Reading a nanobody interface on a halobacterial macro domain

The surface this nanobody covers is a patch of loops, strands and helices on a macro domain-containing protein from Halobacteria. Like much of the protein, it is rich in acidic side chains. Every structure here is computed, and each verdict on binding comes from evaluating the modelled interface rather than from a measurement.

Target sequence: MEFTVVRGDIAAQSADALVNAAGTSLRMGSGVAGALRRGGGPELNEAAMAKGPVELGDVAVTDAFDLDADVVIHAAAMPHYGDGQATAESIRDATRNALEAADDRGCESLVVPALGCGVAGFDLEDGARIICETIRTFDPASLREVRFVAYDDDEFDTVSRVATETA

Starting nanobody: QVQLQESGGGLVQPGGSLRLSCAASGSISSFHKVGWYRQAPGKQREQVATIFRNGFLLYADSVKGRFTISRDNAKNTVYLQMNSLKPEDTAVYYCNARGRGFFDPGASSWGQGTQVTVSS

Folding the sequences together gives this model.
Amino acid sequence: MEFTVVRGDIAAQSADALVNAAGTSLRMGSGVAGALRRGGGPELNEAAMAKGPVELGDVAVTDAFDLDADVVIHAAAMPHYGDGQATAESIRDATRNALEAADDRGCESLVVPALGCGVAGFDLEDGARIICETIRTFDPASLREVRFVAYDDDEFDTVSRVATETA
Amino acid sequence: QVQLQESGGGLVQPGGSLRLSCAASGSISSFHKVGWYRQAPGKQREQVATIFRNGFLLYADSVKGRFTISRDNAKNTVYLQMNSLKPEDTAVYYCNARGRGFFDPGASSWGQGTQVTVSS
């Protein structure tokens, strides 16, 4: 399975599945979720909320609507907005469950953001390490490609270094 | 290019049933997913039911337990069996198929739609 780090907007990516950096309510607010909501259209957030709430570390799957993907996998690495922070365990579980959900649906490509590492979230370097290790140890049935998408230069530099160190 | 044609819409009383068909001009088994979407006047398009290539099913919560999506690969047709219909199910229903592959990743085809009207 190929694993790469890319810099860009997740809503501009083309893949079988895109992972949303969600909280347990699945309400799409800002950051990654905001970008996906804007790119997917208004019905995406409604579809996501209709599947929530979920337990911390769980995923839910919706249609991708206007995004260039088949599905969005909403990975709840964070508790409900304002209820605390992501943990190492919640990031690991959310990442693993997102990979499994994509693989179970016969997806060949998946795009993953820095789950749980938003504002007031889990440390980016530590979170990226957990995500990279989880991806590299995953035994795929259908997945051939996973892209770790980073929004800006600082995030890209950190995630790229961590991805090399975990190889 | 695959063409999709919906049929089976119509007027029905609440509690009634309809079966929608989505006939494809080519092999339906080559798509990653085929799904039904609906749009009522003045409302956003809503995902209703999707069948994936591997047989996995995805339903909107509003139709779960009442609607059943199925696929007949020999006939290149996807069906939506709609039971216990309600006035809020009134919409134009569209079929969408999404392909994948080297030449056309993310390409999709839409049908023209079929009207379903549920009125008392």

Numbering runs sequentially along each chain and follows no antibody scheme. Each candidate puts one mutation into the best design so far, beginning with the starting nanobody, which the modelling cannot place reliably on the target.

We begin with R98E, a charge reversal in CDR3, where the binder's Arg98 has no dependable contacts to describe. With this mutation engineered in, the target is predicted to find the binder a looser partner. The placement stays uncertain, so contacts cannot explain the result, although an extra negative charge may be unwelcome near so acidic a protein.

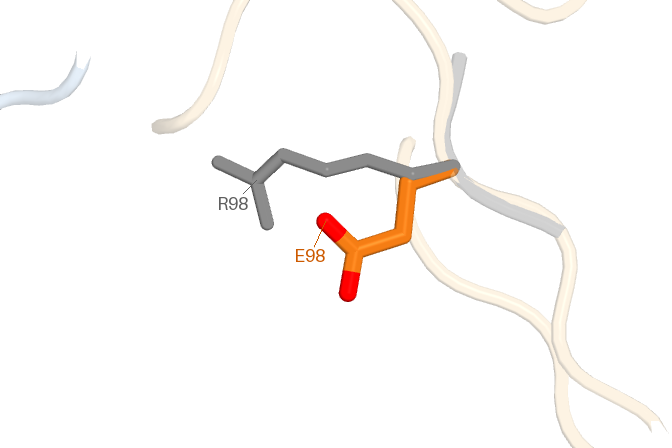
R98E, with the old binder overlaid on the new pose, the old side chain gray and the new one orange; target residues, blue in these close-ups, are too distant to appear here. The close-ups each come from a single predicted structure, whose polar contacts are dashed; only those that persist from model to model count as bonds in the text.

F56I replaces the binder's Phe56 in CDR2, also without known partners, with a branched aliphatic residue. Assuming the binder acquires it, the complex is expected to be about as stable as before. There is still no trustworthy binding mode, so we learn little about this position and stay with the starting sequence.

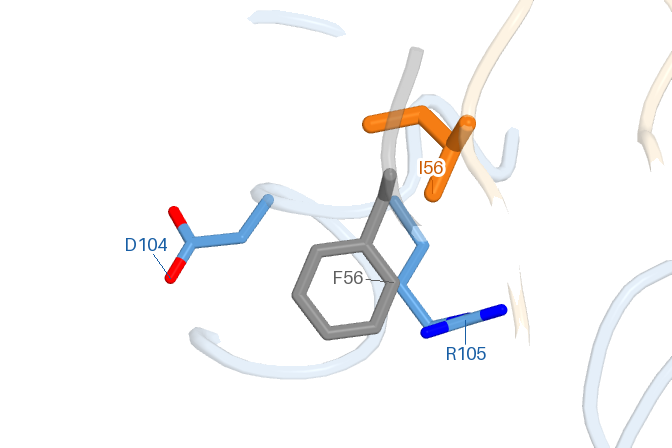
F56I with target Asp104 and Arg105.

L58M changes the binder's Leu58, another CDR2 residue whose contacts are undefined. Swap it in and the nanobody ends up a far stronger binder in the prediction. It now takes a definite position, with Met58 resting against target Val61 on a strand. The longer, more flexible side chain may reach that surface more easily. This becomes the best design so far.

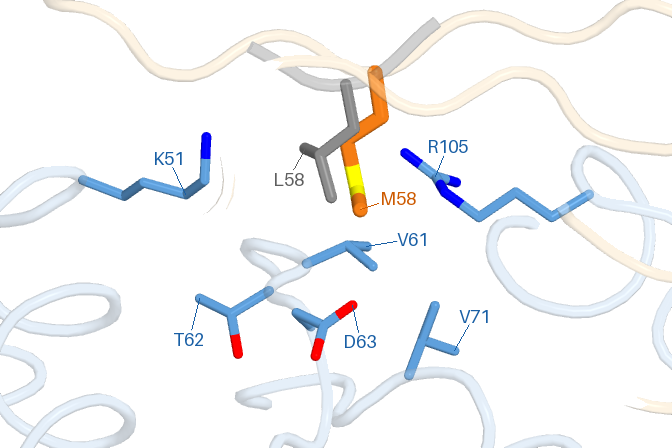
L58M among target Lys51, Val61, Thr62, Asp63, Val71 and Arg105.

Next is R98K. The binder's Arg98 now forms salt bridges with target Asp68 and Asp70, hydrogen-bonds to the Ala69 backbone and lies against Ala69 and Asp70. The prediction flags this candidate as probably tighter. Lys98 hydrogen-bonds to the backbone of target Leu67 and Ala69. Losing the salt bridges does not explain a gain, but perhaps the compact ammonium group fits this loop better. Lys98 is carried forward with Met58.

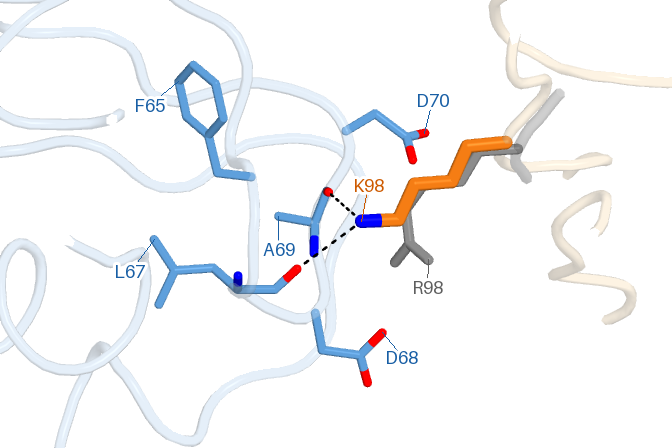
R98K beside target Phe65, Leu67, Asp68, Ala69 and Asp70.

H32N takes us to CDR1. The binder's His32 sits against target Asp16, Asp70, Gly106 and Cys107, hydrogen-bonding to Asp70 and the Arg105 backbone. The target is predicted to find this variant a looser partner. Asn32 hydrogen-bonds to Asp16 and Asp70, and the binder's Arg100 gains a salt bridge to Asp16, but position 32 loses touch with target residues 105 to 107. The imidazole probably spans this site better than an amide. His32 stays.

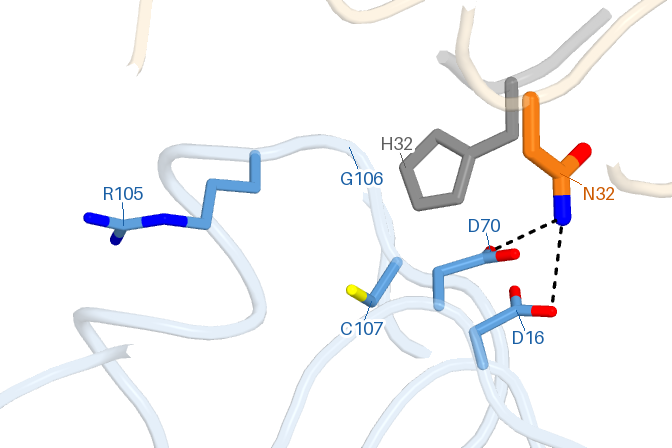
H32N with target Asp16, Asp70, Arg105, Gly106 and Cys107.

G106K puts a long, positive side chain at the binder's Gly106, a CDR3 residue with no persistent hold on the target. The modelled complex is much less stable. Lys106 finds no regular partner either. Some contacts form elsewhere, but the binder's His32 lets go of target Cys107 and the Arg105 backbone, and its Tyr37 moves from target Asp63 to Phe65. The loop may need glycine's conformational freedom, and we keep it.

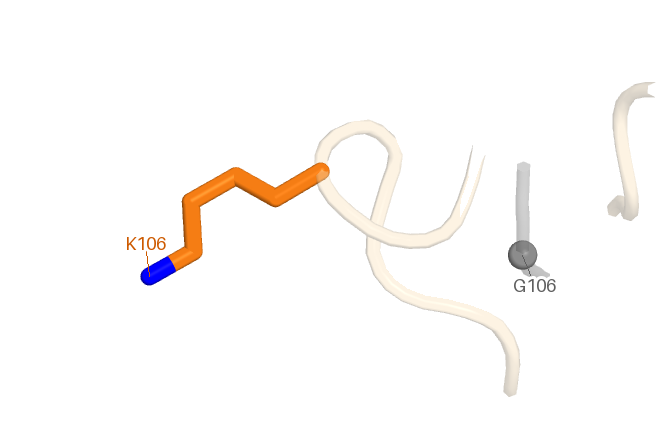
G106K, with the old binder overlaid on the new pose and no target residue near enough to draw.

G99Y adds an aromatic ring at the binder's Gly99 in CDR3, which only grazes target Asp70. The result is predicted to be a far weaker binder. Tyr99 makes no lasting contact. The binder's His32 and Arg100 gain polar links to target Asp16 and Asp70 respectively, but His32 loses its packing with Asp70 and Cys107 and its bond to the Arg105 backbone. The bulk seems to unsettle neighbouring CDR1, so Gly99 remains.

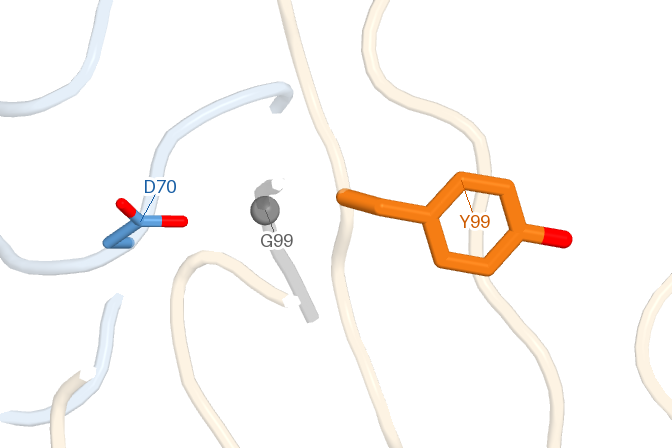
G99Y near target Asp70.

Y59L alters the binder's Tyr59 in CDR2, which just brushes target Lys51. The model marks it as probably looser, and it is set aside. Leu59 brushes Lys51 in the same way, while the binder's Lys33 loses a hydrogen bond to the backbone of target Asp70. The local contacts offer no explanation, though tyrosine may help support the nanobody's own structure.

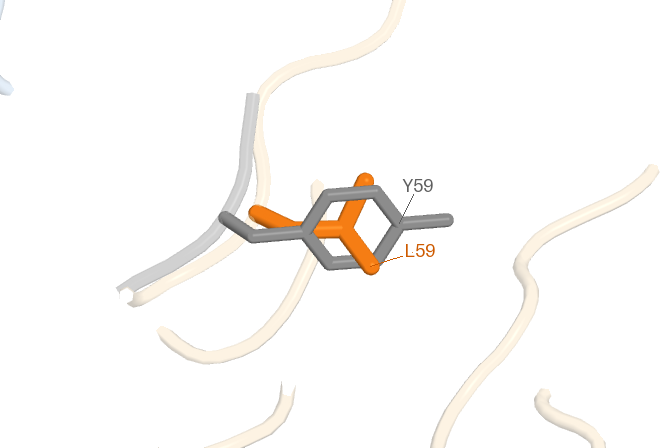
Y59L, with no target residue close enough to show.

F56Y adds a hydroxyl to the binder's Phe56, whose ring now lies against target Asp104 and Arg105 on a helix. The target is expected to find this a much looser partner. Yet Tyr56 keeps both contacts and adds a hydrogen bond to Arg105, while the binder's Arg100 gains links to target Ser14 and Asp16. The contacts do not account for the loss, a reminder that extra hydrogen bonds need not improve a design. Phe56 stays.

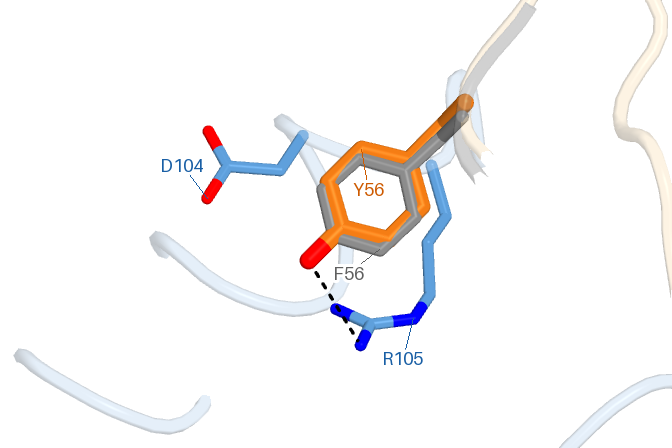
F56Y against target Asp104 and Arg105.

M58E places a carboxylate where the binder's Met58 leans on target Val61. With it, the complex is predicted to be more stable. Glu58 forms a salt bridge with target Arg105, and this pairing plausibly offers more than either hydrophobic residue did. Other contacts readjust: the binder's Lys98 pairs with target Asp63, and its Lys33 meets Val71 while giving up the Asp70 backbone. Glu58 with Lys98 is now the best design so far.

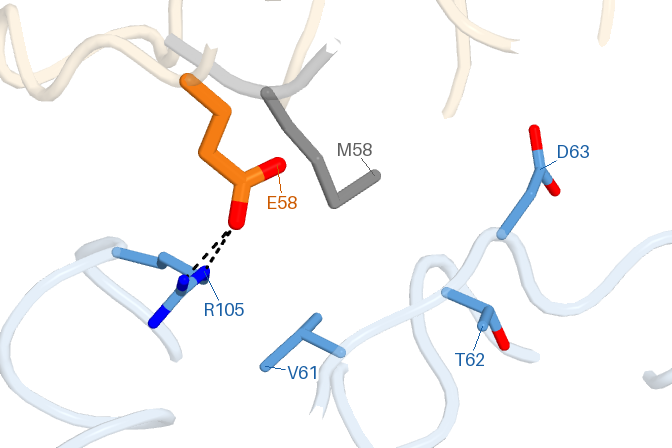
M58E with target Val61, Thr62, Asp63 and Arg105.

H32Y enlarges the binder's His32, which hydrogen-bonds to target Asp70 and the Arg105 backbone and nestles against Asp70 and Cys107. Swap it in and the computed binding is far weaker. The nanobody can no longer be positioned reliably, so there are no new contacts to read. Together with the asparagine result, this suggests a site particular about both size and hydrogen-bond geometry. We keep histidine.

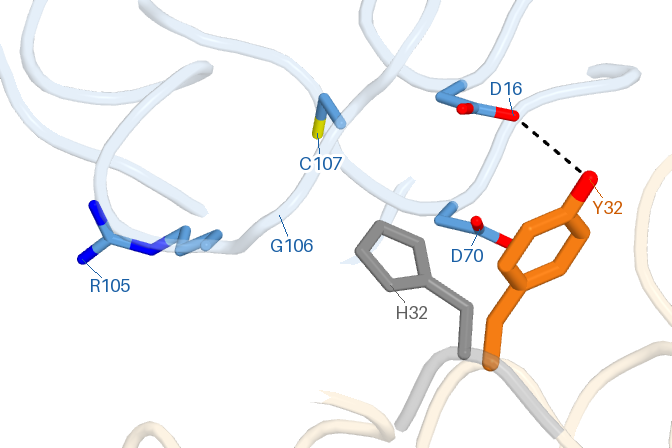
H32Y with target Asp16, Asp70, Arg105, Gly106 and Cys107.

K98N shortens and neutralizes the binder's Lys98, which now has a salt bridge to target Asp63, a hydrogen bond to the Phe65 backbone and contact with Asp70. This one is flagged in the prediction as probably looser. Asn98 only skims Ala69 and Asp70, although the binder's Tyr37 settles against Asp63. Asparagine likely lacks the reach and charge this loop favors, so lysine stays.

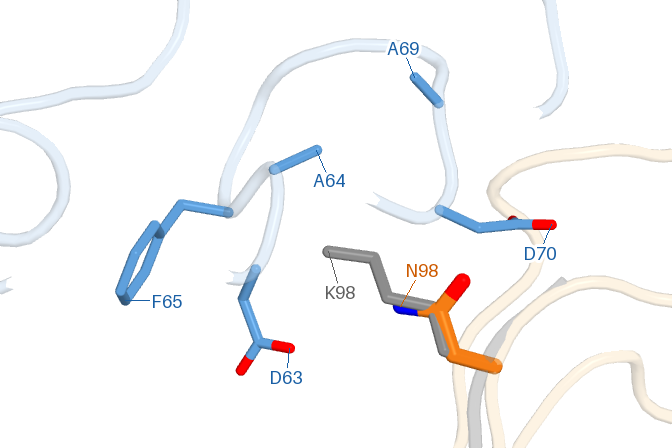
K98N with target Asp63, Ala64, Phe65, Ala69 and Asp70.

K33L removes the charge from the binder's Lys33 in CDR1, which pairs with target Asp63 and lies along Asp70 and Val71. The target is predicted to find it an essentially unchanged partner. Leu33 makes only glancing contact with Asp70 and Val71, and the binder's Lys98 loses its bond to the Phe65 backbone. The lost salt bridge seems dispensable, perhaps because Lys98 also serves Asp63 and the binder's Tyr37 moves against it. With nothing gained, Lys33 remains.

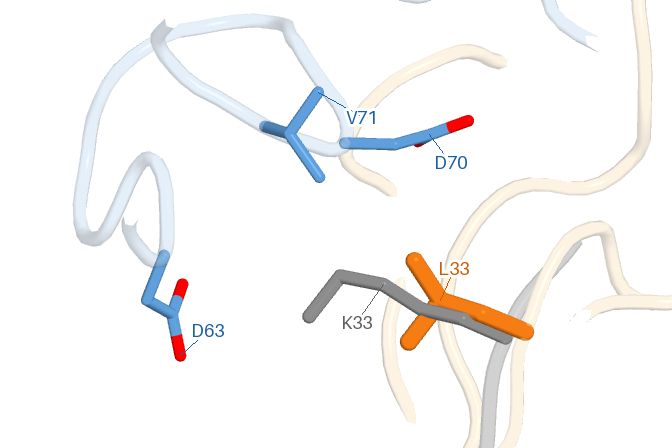
K33L beside target Asp63, Asp70 and Val71.

G106M revisits the binder's Gly106, whose backbone hydrogen-bonds to target Asp70 in the best design so far. Assuming the binder acquires methionine here, the modelled complex is less stable. Met106 lies against target Asp68, but the backbone bond is gone. The new packing apparently does not make up for disturbing the loop, and the mutation is dropped.

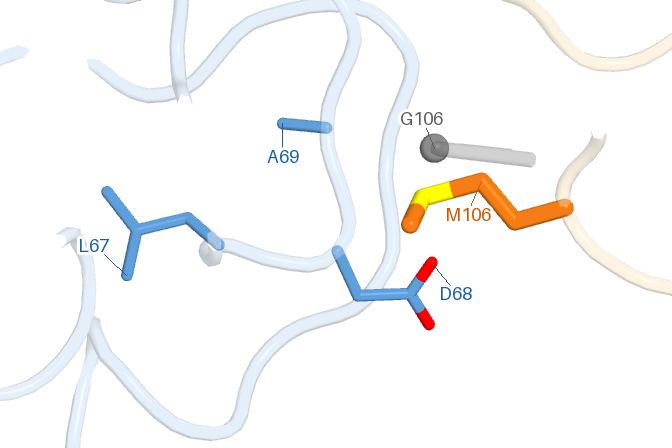
G106M near target Leu67, Asp68 and Ala69, with the old binder overlaid on the new pose.

G106A adds just a methyl group to that same glycine, with its backbone bond to target Asp70. The nanobody ends up a weaker binder in the prediction. Ala106 has no consistent partner, though the binder's Glu58 gains packing with target Arg105. That so small an addition hurts suggests a backbone shape or close approach that suits glycine, which is retained.

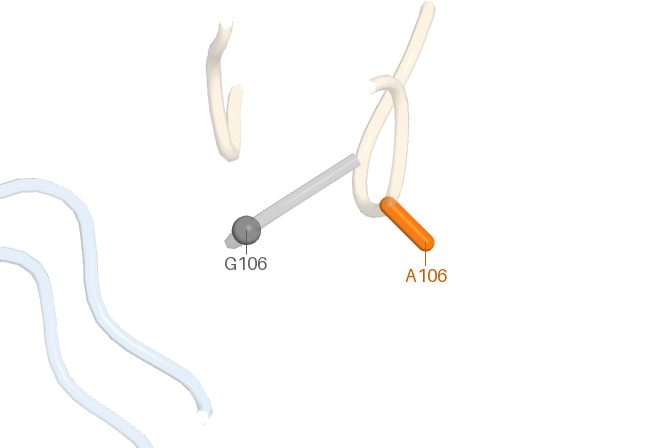
G106A, with the old binder overlaid on the new pose and no target residue within drawing range.

G99Y returns, this time alongside Glu58, with the binder's Gly99 still lightly touching target Asp70. The model flags it as probably looser. Tyr99 again finds no stable partner. Despite new contacts from the binder's Lys33, Asn54 and Gly106, its His32 once more releases target Cys107 and the Arg105 backbone. The repetition supports an indirect cost at CDR1, and Gly99 stays.

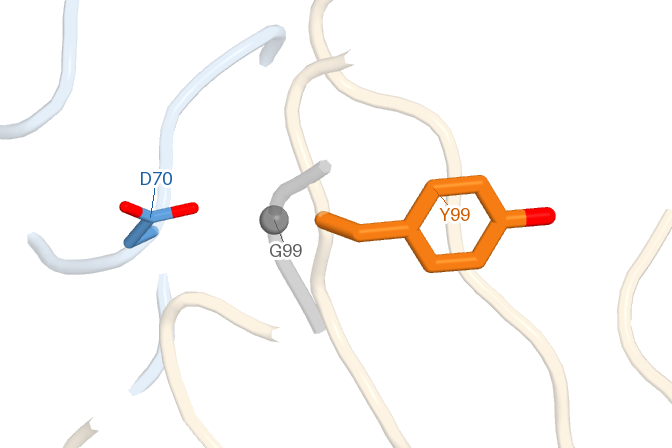
G99Y in the Glu58 design, near target Asp70.

K98Y puts a neutral ring in place of the binder's Lys98, which engages target Asp63, Asp70 and the Phe65 backbone. The target is predicted to find this a far looser partner. Tyr98 lies against Asp68 and Ala69, hydrogen-bonding to the former and to the backbone of the latter, but the nanobody changes position. Its His32 loses target Cys107 and the Arg105 backbone, and its Lys33 loses Val71. Accommodating the ring probably costs the wider fit, so we keep lysine.

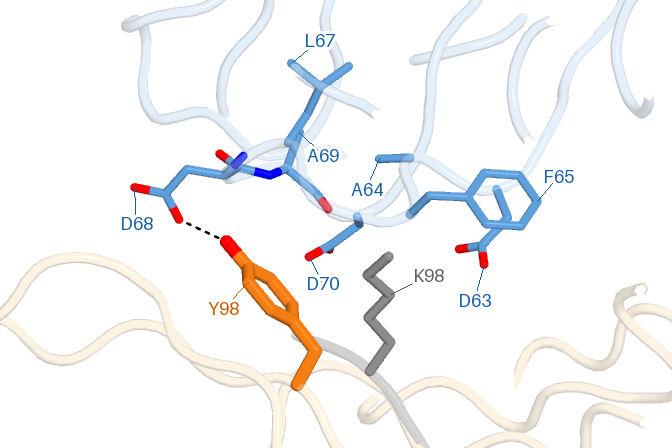
K98Y along target Asp63, Phe65, Leu67, Asp68, Ala69 and Asp70.

G106N offers a small polar side chain at the binder's Gly106, whose backbone bonds to target Asp70. The complex is expected to be less stable. Asn106 hydrogen-bonds to target Asp68 instead. Since lysine, methionine and alanine also fall short, the likely cause is the loss of glycine itself, and this mutation is not kept.

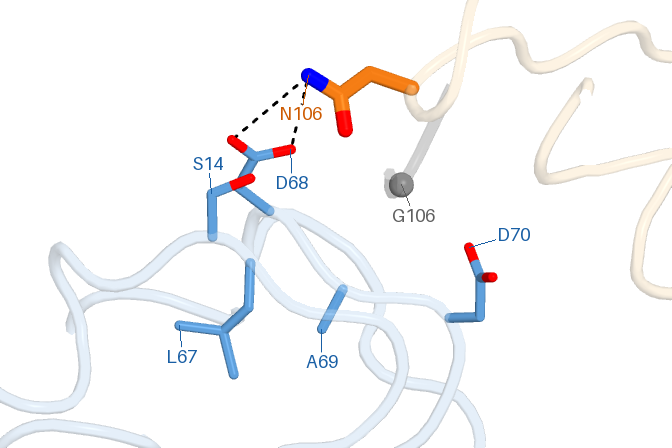
G106N with target Ser14, Leu67, Asp68, Ala69 and Asp70.

The best design overall is the M58E candidate, which differs from the start by L58E and R98K. Its interface is modelled with confidence, and it is predicted to bind far better than the starting nanobody.

Final nanobody: QVQLQESGGGLVQPGGSLRLSCAASGSISSFHKVGWYRQAPGKQREQVATIFRNGFLEYADSVKGRFTISRDNAKNTVYLQMNSLKPEDTAVYYCNAKGRGFFDPGASSWGQGTQVTVSS

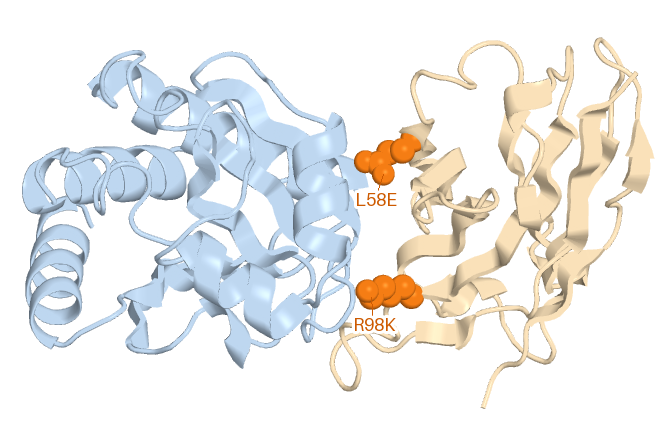
The whole final complex, with the target pale blue, the binder pale orange and the side chains that differ from the start as orange spheres.

On this target, the predictions favor charges matched to their local partners. Lysine at binder position 98 reaches target Asp63 and the adjoining loop backbone, and glutamate at 58 meets target Arg105. Histidine at 32 links target Asp70 to Arg105 and Cys107, while phenylalanine at 56 covers target Asp104 and Arg105. Binder positions 99 and 106 do best as glycine and 59 as tyrosine, whereas 33 tolerates leucine. The binder's Tyr37, Gln44, Arg45, Phe52, Asn54 and Pro105 complete the modelled interface, but their preferences are untested.

The predictions argue against tyrosine at binder positions 32, 56, 98 and 99, asparagine at 32, a neutral or acidic residue at 98, and added side chains at 106. They favor preserving the fit around the binder's His32 over collecting new contacts elsewhere.